Interviewer: An arginine on one strand of our target, a single-stranded DNA-binding protein from Bacteroidota, meets the binder through a salt bridge, a hydrogen bond and aromatic packing. The binder is a nanobody, and both chains are numbered sequentially, with no antibody scheme.

The target is: MNQVQNSVTLIGNLGKDPQPINTQKDDTTMISFSLATNEVYNNKQGEKVTTTQWHRCVAFGKKAEVIKQYAQKGSKMAVQGSLRYTRYTDKEGVERFSVDITVNDFAFLDSKPEAQSA

The starting nanobody is: QVQLVESGGGLVQPGGSLRLSCAASGFTLSDYNNYWVRQAPGKGPEWLSHMSDDGSTIKYTDSVKGRFTISRDNAKNTLYLQMNSLKPDDTAVYYCVAQDDFFPEYPYWGQGTQVTVSS

The predicted pose of the binder on its target:
């Protein structure tokens, strides 16, 4: 029952095909994918504005294998996962923080993906 | 599984040319930013050249600009570095790197190929 402590649920579309994460220290299948969610609101002038937020998702093991096999750019998915904060060192030697969503559960939604503007 | 394999290194005289290749397997190079990085003995890594995922942006560090040319063949899933007018200071192990701006902490690195420039 730990999911209430740290739980995120998103419905969105993949920005590109899921990408394998390959590390020499980890034999578990890992993948990353981006998930776009749209928010529509009215601005101060009463105009409708759509904003897109990109979420970093990481999956492990069997979940990763299924997502890698069946998801592609534009696939619509529901994702439930947990927020994870990690550190990494960038190519200039500077430590950075990253935030991603570790996938716990997911569903493929059978609607056609909507194209995302560059 | 996921792999980058560099080739084409070797011994060359100053003023000579080499073409390095980096074959990718298990993933698509054009989904990533692509880089050539070199590391000389006793020095930190030097990021030489960058090609964006769609190939529209190409950048070089000043030390190689005009001498080195990055290119990619998407059908062969292979990155290249044409190196001309080689100098002894170009001696290093050369690596190709694939890195996503959205997931920068998970780059793919090749094993490297040695380039030696000496008389």
């Amino acid at each position: 029952m730990n999911q209430v402590q740290n739980s995120v649920t998103l419905i969105g579309n993949l920005g590109k095909d899921p990408q394998p994460i390959n590390t020499q220290k980890d034999d578990t299948t890992m993948i990353s994918f981006s998930l776009a969610t749209n928010e529509v609101y009215n601005n101060k002038q009463g105009e409708k504005v759509t904003t897109t937020q990109w979420h970093r998702c990481v999956a492990f093991g069997k979940k990763a294998e299924v997502i890698k096999q069946y998801a592609q750019k534009g696939s619509k998915m529901a994702v439930q996962g947990s927020l994870r904060y990690t550190r990494y060192t960038d190519k200039e030697g500077v430590e950075r923080f990253s935030v991603d969503i570790t996938v716990n559960d997911f569903a493929f939604l059978d609607s056609k993906p909507e194209a995302q503007s560059a | 599984q996921v792999q980058l394999v560099e080739s084409g290194g070797g011994l060359v005289q100053p003023g000579g040319s080499l073409r390095l290749s980096c074959a990718a397997s298990g993933f698509t190079l054009s989904d990533y930013n692509n880089y050539w990085v070199r590391q000389a003995p006793g020095k930190g890594p030097e990021w030489l050249s960058h090609m964006s995922d769609d190939g529209s942006t190409i950048k070089y560090t000043d030390s190689v600009k005009g001498r080195f040319t990055i290119s990619r063949d998407n059908a062969k899933n292979t990155l290249y570095l044409q190196m001309n007018s080689l100098k002894p200071d170009d001696t290093a192990v050369y690596y190709c790197v694939a890195q996503d701006d959205f997931f920068p902490e998970y780059p793919y690195w090749g094993q490297g190929t040695q380039v030696t420039v000496s008389s």

What surrounds that arginine?

Designer: It is R56, and the nanobody's CDR3 covers it and the neighbouring strands. CDR1 and the framework reach the target's loops, at Q19 to N22 and at K91. Every structure and binding outcome here is a computational prediction, not a measurement. Each mutant is compared with the incumbent, the best design so far.

Interviewer: Take F103Y in CDR3. The phenylalanine lies against the target's S32, F33 and R56.

Designer: Predicted binding is greatly reduced, and the mutant has no reliable placement. The added hydroxyl may lack room or a polar partner.

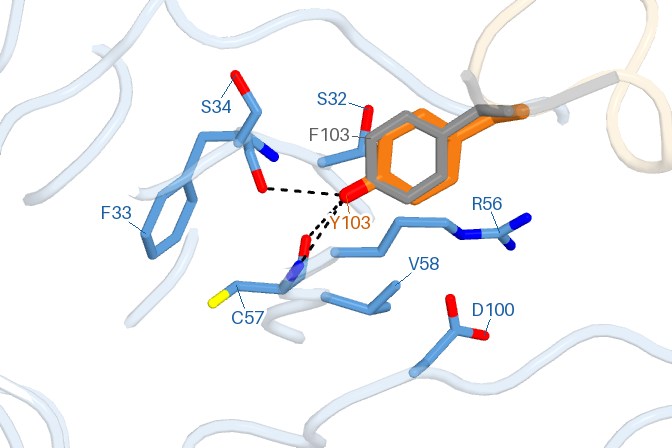
F103Y near the target's S32, F33 and R56, with the old side chain gray, the new one orange and target residues blue. These views use one predicted model apiece and draw its polar contacts as dashes; only those that persist from model to model count as bonds in the text.

Interviewer: What about Y106L, also in CDR3, where tyrosine rests on the target's I21?

Designer: It is expected to be a much weaker binder. Its position is uncertain, perhaps because leucine lacks the ring's reach and hydroxyl.

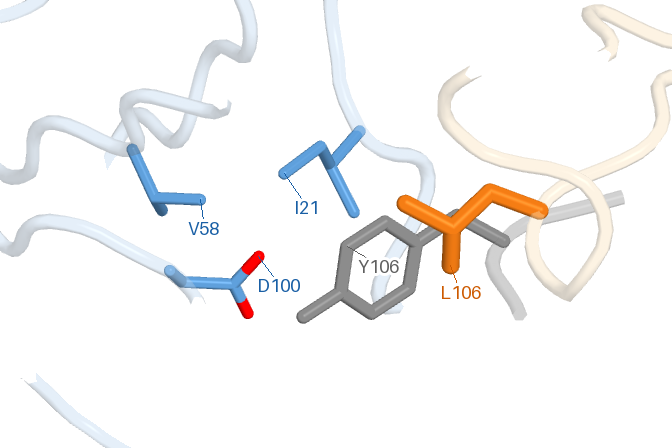
Y106L with the target's I21, V58 and D100.

Interviewer: And D31N in CDR1? The aspartate grazes the target's K16 and Q19.

Designer: Predicted binding is reduced. Asparagine only brushes K16, and losing the negative charge probably removes an attraction to that lysine.

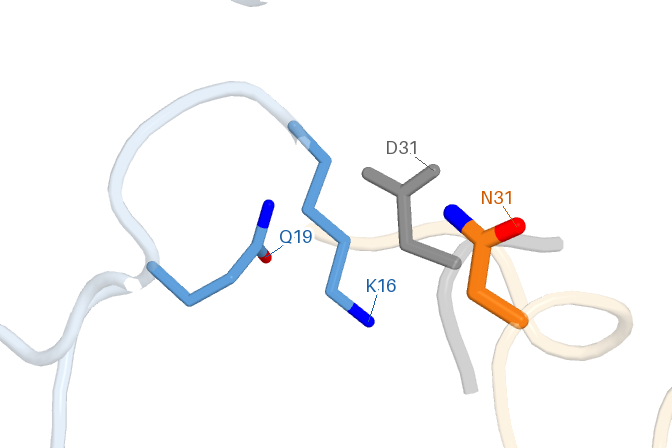
D31N with the target's K16 and Q19.

Interviewer: The nanobody's own D100, in CDR3, has marginal contact with the target's K16. What does D100P do?

Designer: It sharply reduces predicted binding, leaving no dependable pose. Proline restricts the backbone and could distort the loop.

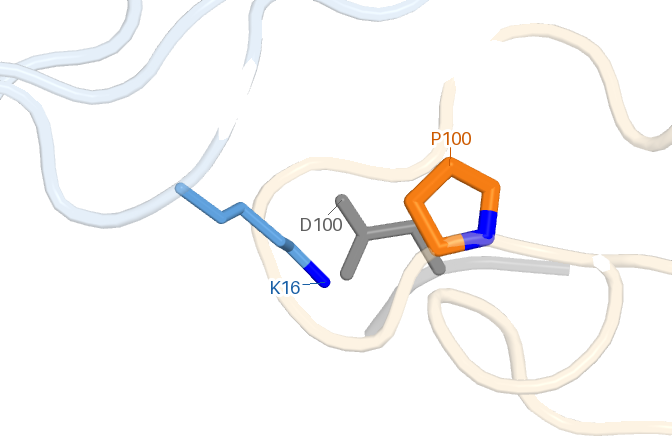
D100P laid onto the earlier design's pose, near the target's K16.

Interviewer: Consider F102I. This CDR3 ring contacts the target's S34, W54, H55 and R56, while its backbone hydrogen-bonds to R56.

Designer: A far weaker binder is expected, with no clear docking position. Branched isoleucine presumably cannot match a flat ring against tryptophan and arginine.

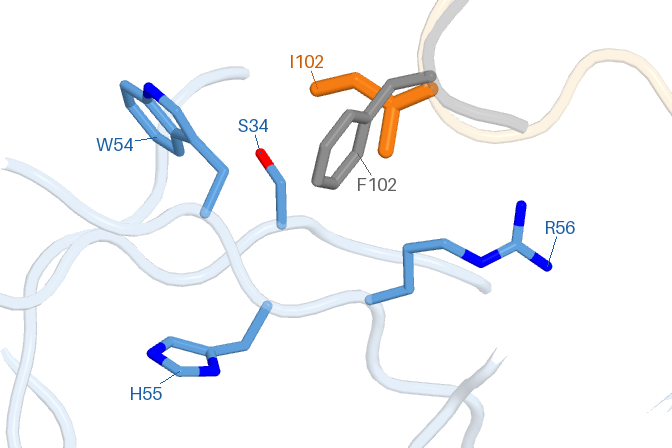
F102I with the target's S34, W54, H55 and R56.

Interviewer: How does Y35R fare? That CDR1 tyrosine just reaches the target's K91.

Designer: Predicted binding is reduced. Arginine finds no lasting contact, possibly repelled by the lysine. The nanobody's Y106 gains the target's M30, but its P104, E105 and Y108 lose contacts with Y88, S98 and P20, respectively.

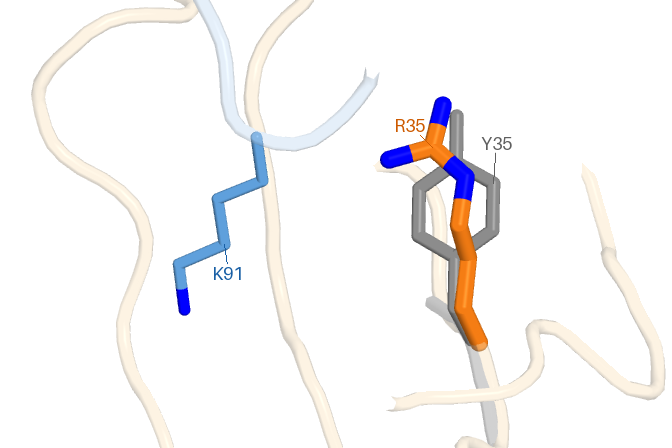
Y35R near the target's K91.

Interviewer: What happens with D100L, at the nanobody aspartate that skims the target's K16?

Designer: Predicted binding is improved, and this becomes the incumbent. Leucine settles against the target's Q19, probably offering more packing surface than aspartate. The nanobody's D31 also gains Q19, and its F103 gains C57. Its Y32 trades a hydrogen bond with Q19 for one with P20's backbone, while its F102 loses H55 and its Y108 loses a bond to P20's backbone.

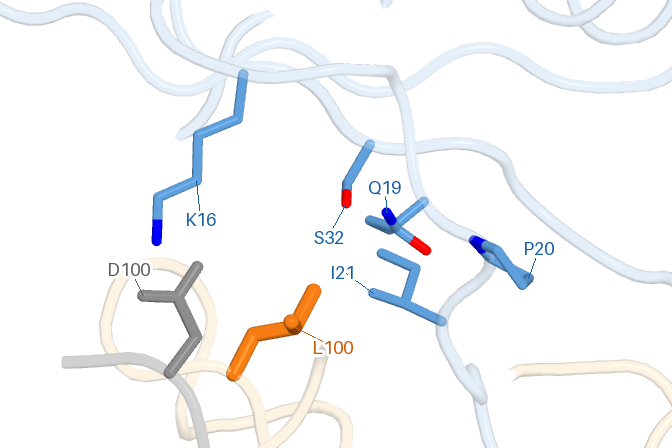
D100L with the target's K16, Q19, P20 and I21.

Interviewer: On that design, take Y108G. The CDR3 tyrosine covers the target's P20, I21 and N22 and hydrogen-bonds to I21's backbone.

Designer: This mutant is expected to be a much weaker binder and cannot be placed with confidence. Glycine likely leaves that surface uncovered and loosens CDR3.

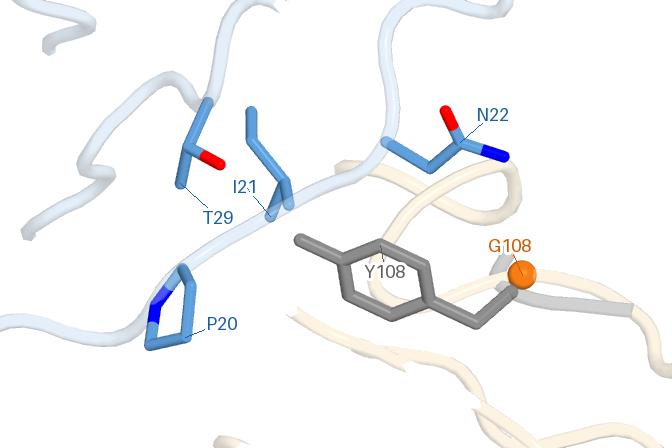
Y108G laid onto the earlier design's pose, near the target's P20, I21 and N22.

Interviewer: And P104F, where a CDR3 proline leans on the target's Y88?

Designer: Predicted binding is heavily reduced, with no trustworthy pose. Proline may hold the turn that positions the neighbouring phenylalanines.

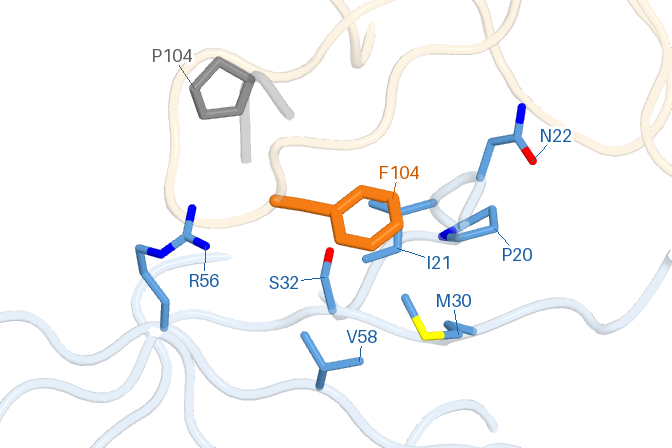
P104F laid onto the earlier design's pose, near the target's I21, M30, S32 and R56.

Interviewer: What of P104H, exchanging that same proline beside Y88 for a polar ring?

Designer: Again a much weaker binder is expected, and its placement is unresolved. Both replacements add bulk and free the backbone, so either effect could be responsible.

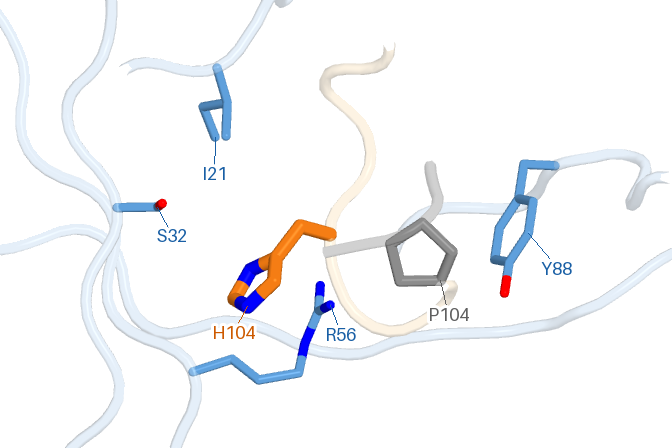
P104H laid onto the earlier design's pose, near the target's R56 and Y88.

Interviewer: How about Y108L, replacing the tyrosine over the target's P20, I21 and N22?

Designer: It is expected to be a stronger binder and takes over as incumbent. Leucine keeps that packing, although the bond to I21 disappears, as does one from the nanobody's P107 backbone to N22. Alongside glycine's result, this suggests nonpolar bulk matters more here than hydrogen bonding.

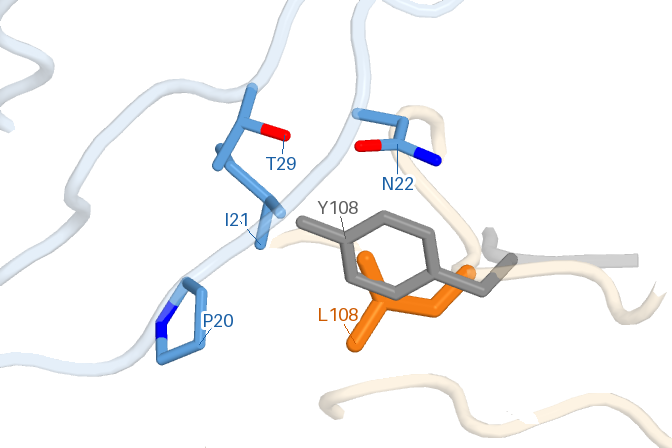
Y108L with the target's P20, I21 and N22.

Interviewer: Now Y32N in CDR1. In this incumbent, the tyrosine lies along the target's Q19 and hydrogen-bonds to both it and P20's backbone.

Designer: Predicted binding is greatly reduced. Asparagine makes no consistent contact, probably being too short.

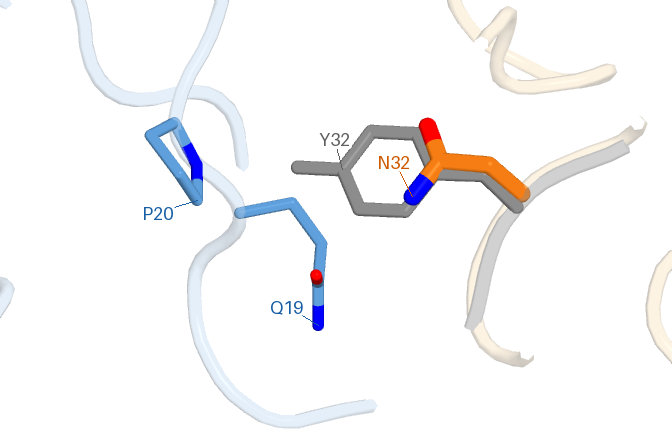
Y32N with the target's Q19 and P20.

Interviewer: And Y32S, which keeps a hydroxyl at the position facing Q19 and P20?

Designer: A far weaker binder is expected, without a settled pose. Serine's hydroxyl presumably sits too near its own backbone to substitute.

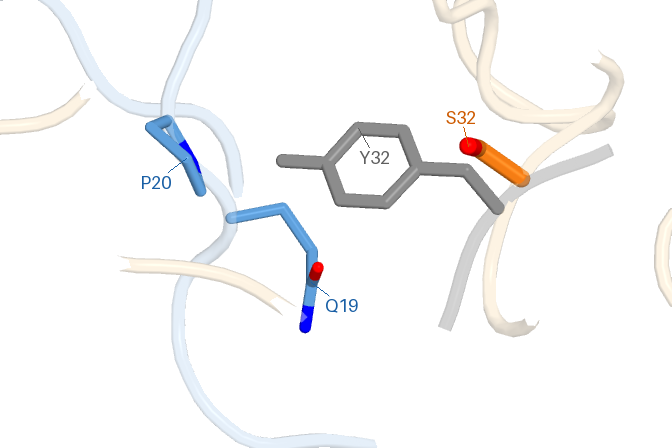
Y32S with the target's Q19 and P20.

Interviewer: What does G26T do? This CDR1 glycine lightly touches the target's P20 and K68.

Designer: It reduces predicted binding. The threonine's backbone hydrogen-bonds to K68, but the nanobody's V2 loses P20, so the added bulk may displace a useful contact.

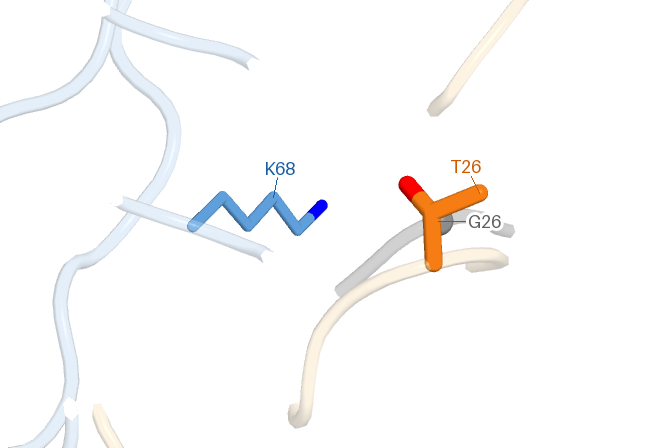
G26T near the target's K68.

Interviewer: Then Y32I, putting a nonpolar side chain where tyrosine meets the target's Q19 and P20?

Designer: Predicted binding is sharply reduced, and no pose is convincing. The replacements here together suggest a need for tyrosine's combination of reach, ring and hydroxyl.

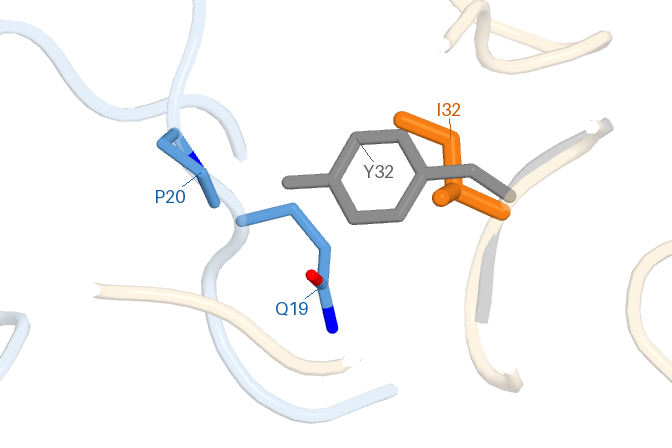
Y32I with the target's Q19 and P20.

Interviewer: Consider L100H, at the CDR3 leucine resting against the target's Q19.

Designer: It is expected to be a much weaker binder. Histidine scarcely reaches Q19, and its rigid, polar ring probably fits less well than leucine.

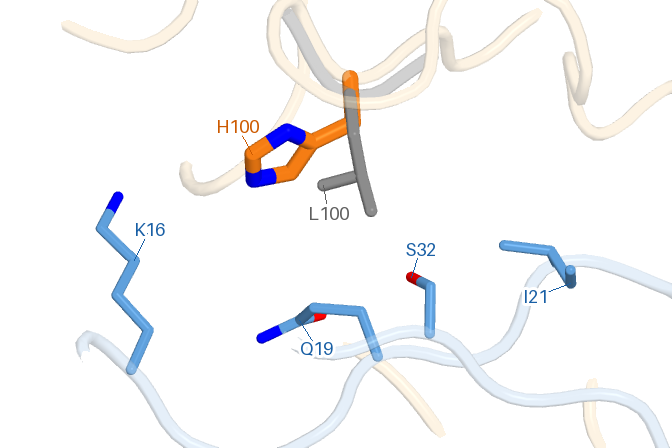
L100H with the target's K16, Q19 and I21.

Interviewer: And F103L? That CDR3 phenylalanine now contacts the target's I21, S32, F33, R56, C57 and V58.

Designer: Predicted binding is greatly reduced, with the pose in doubt. Since tyrosine also fares badly, this patch seems to suit a flat ring without a polar tip.

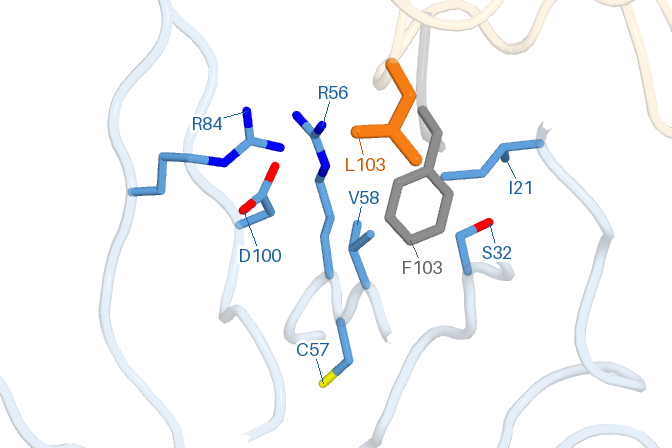
F103L with the target's I21, S32, R56, C57 and V58.

Interviewer: What about N33D in CDR1, where asparagine has no persistent contact with the target?

Designer: Predicted binding is improved, making this the incumbent. Aspartate has no lasting contact either. Elsewhere, the nanobody's Q3 gains packing and a hydrogen bond with the target's Q24, while its F103 loses C57. The effect may be indirect, as the local contacts don't explain it.

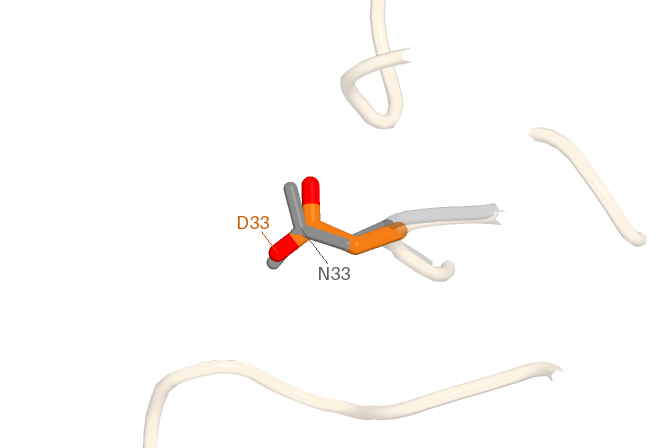
N33D, with no target residue close enough to be drawn.

Interviewer: How does F27Q fare, at the CDR1 ring that sits against the target's P20?

Designer: A much weaker binder is expected. Glutamine hardly meets P20, and the nanobody's V2 and Q3 lose their bonds to Q24, although its F103 regains C57. The ring probably supports both CDR1 and the nearby N-terminus.

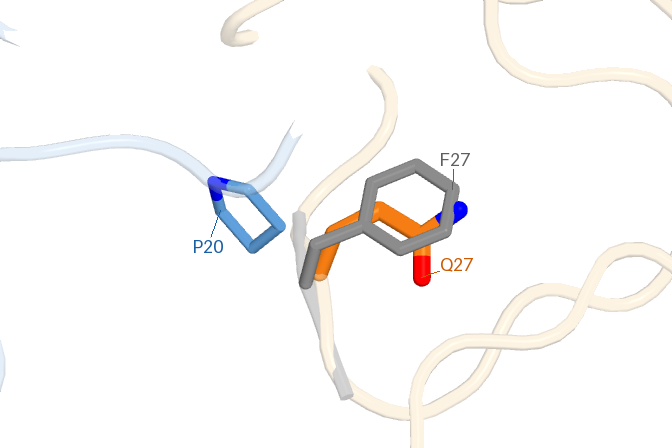
F27Q near the target's P20.

Interviewer: Which design comes out best overall?

Designer: The one carrying N33D, D100L and Y108L. It is expected to be a far stronger binder than the start, and its interface is confidently modelled.

Its sequence is: QVQLVESGGGLVQPGGSLRLSCAASGFTLSDYDNYWVRQAPGKGPEWLSHMSDDGSTIKYTDSVKGRFTISRDNAKNTLYLQMNSLKPDDTAVYYCVAQLDFFPEYPLWGQGTQVTVSS

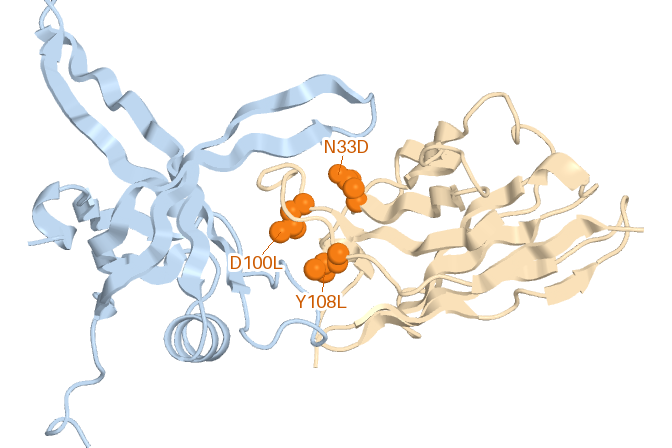
The final complex, with the target pale blue, the binder pale orange and side chains that differ from the start as orange spheres.

Interviewer: So what does this target want from a binder?

Designer: Around the target's R56, the predictions favor phenylalanines at binder positions 102 and 103, with proline at 104 against Y88. Binder Y106 spans the target's I21 and M30 and hydrogen-bonds to its R84 and D100. Binder E105 forms the salt bridge to R56, though it also lies near the target's negatively charged D100 and its contribution is untested.

Along the target's Q19 to Q24 loop, they favor leucines at binder positions 100 and 108, tyrosine at 32, phenylalanine at 27 and aspartate at 31. Glycine is preferred at 26, and aspartate at 33 despite its lack of direct contact.

They argue against altering the rings at binder positions 27, 32, 102, 103 and 106, putting bulky rings at 104, using proline or histidine at 100, stripping the side chain from 108, or placing arginine at 35 beside the target's K91.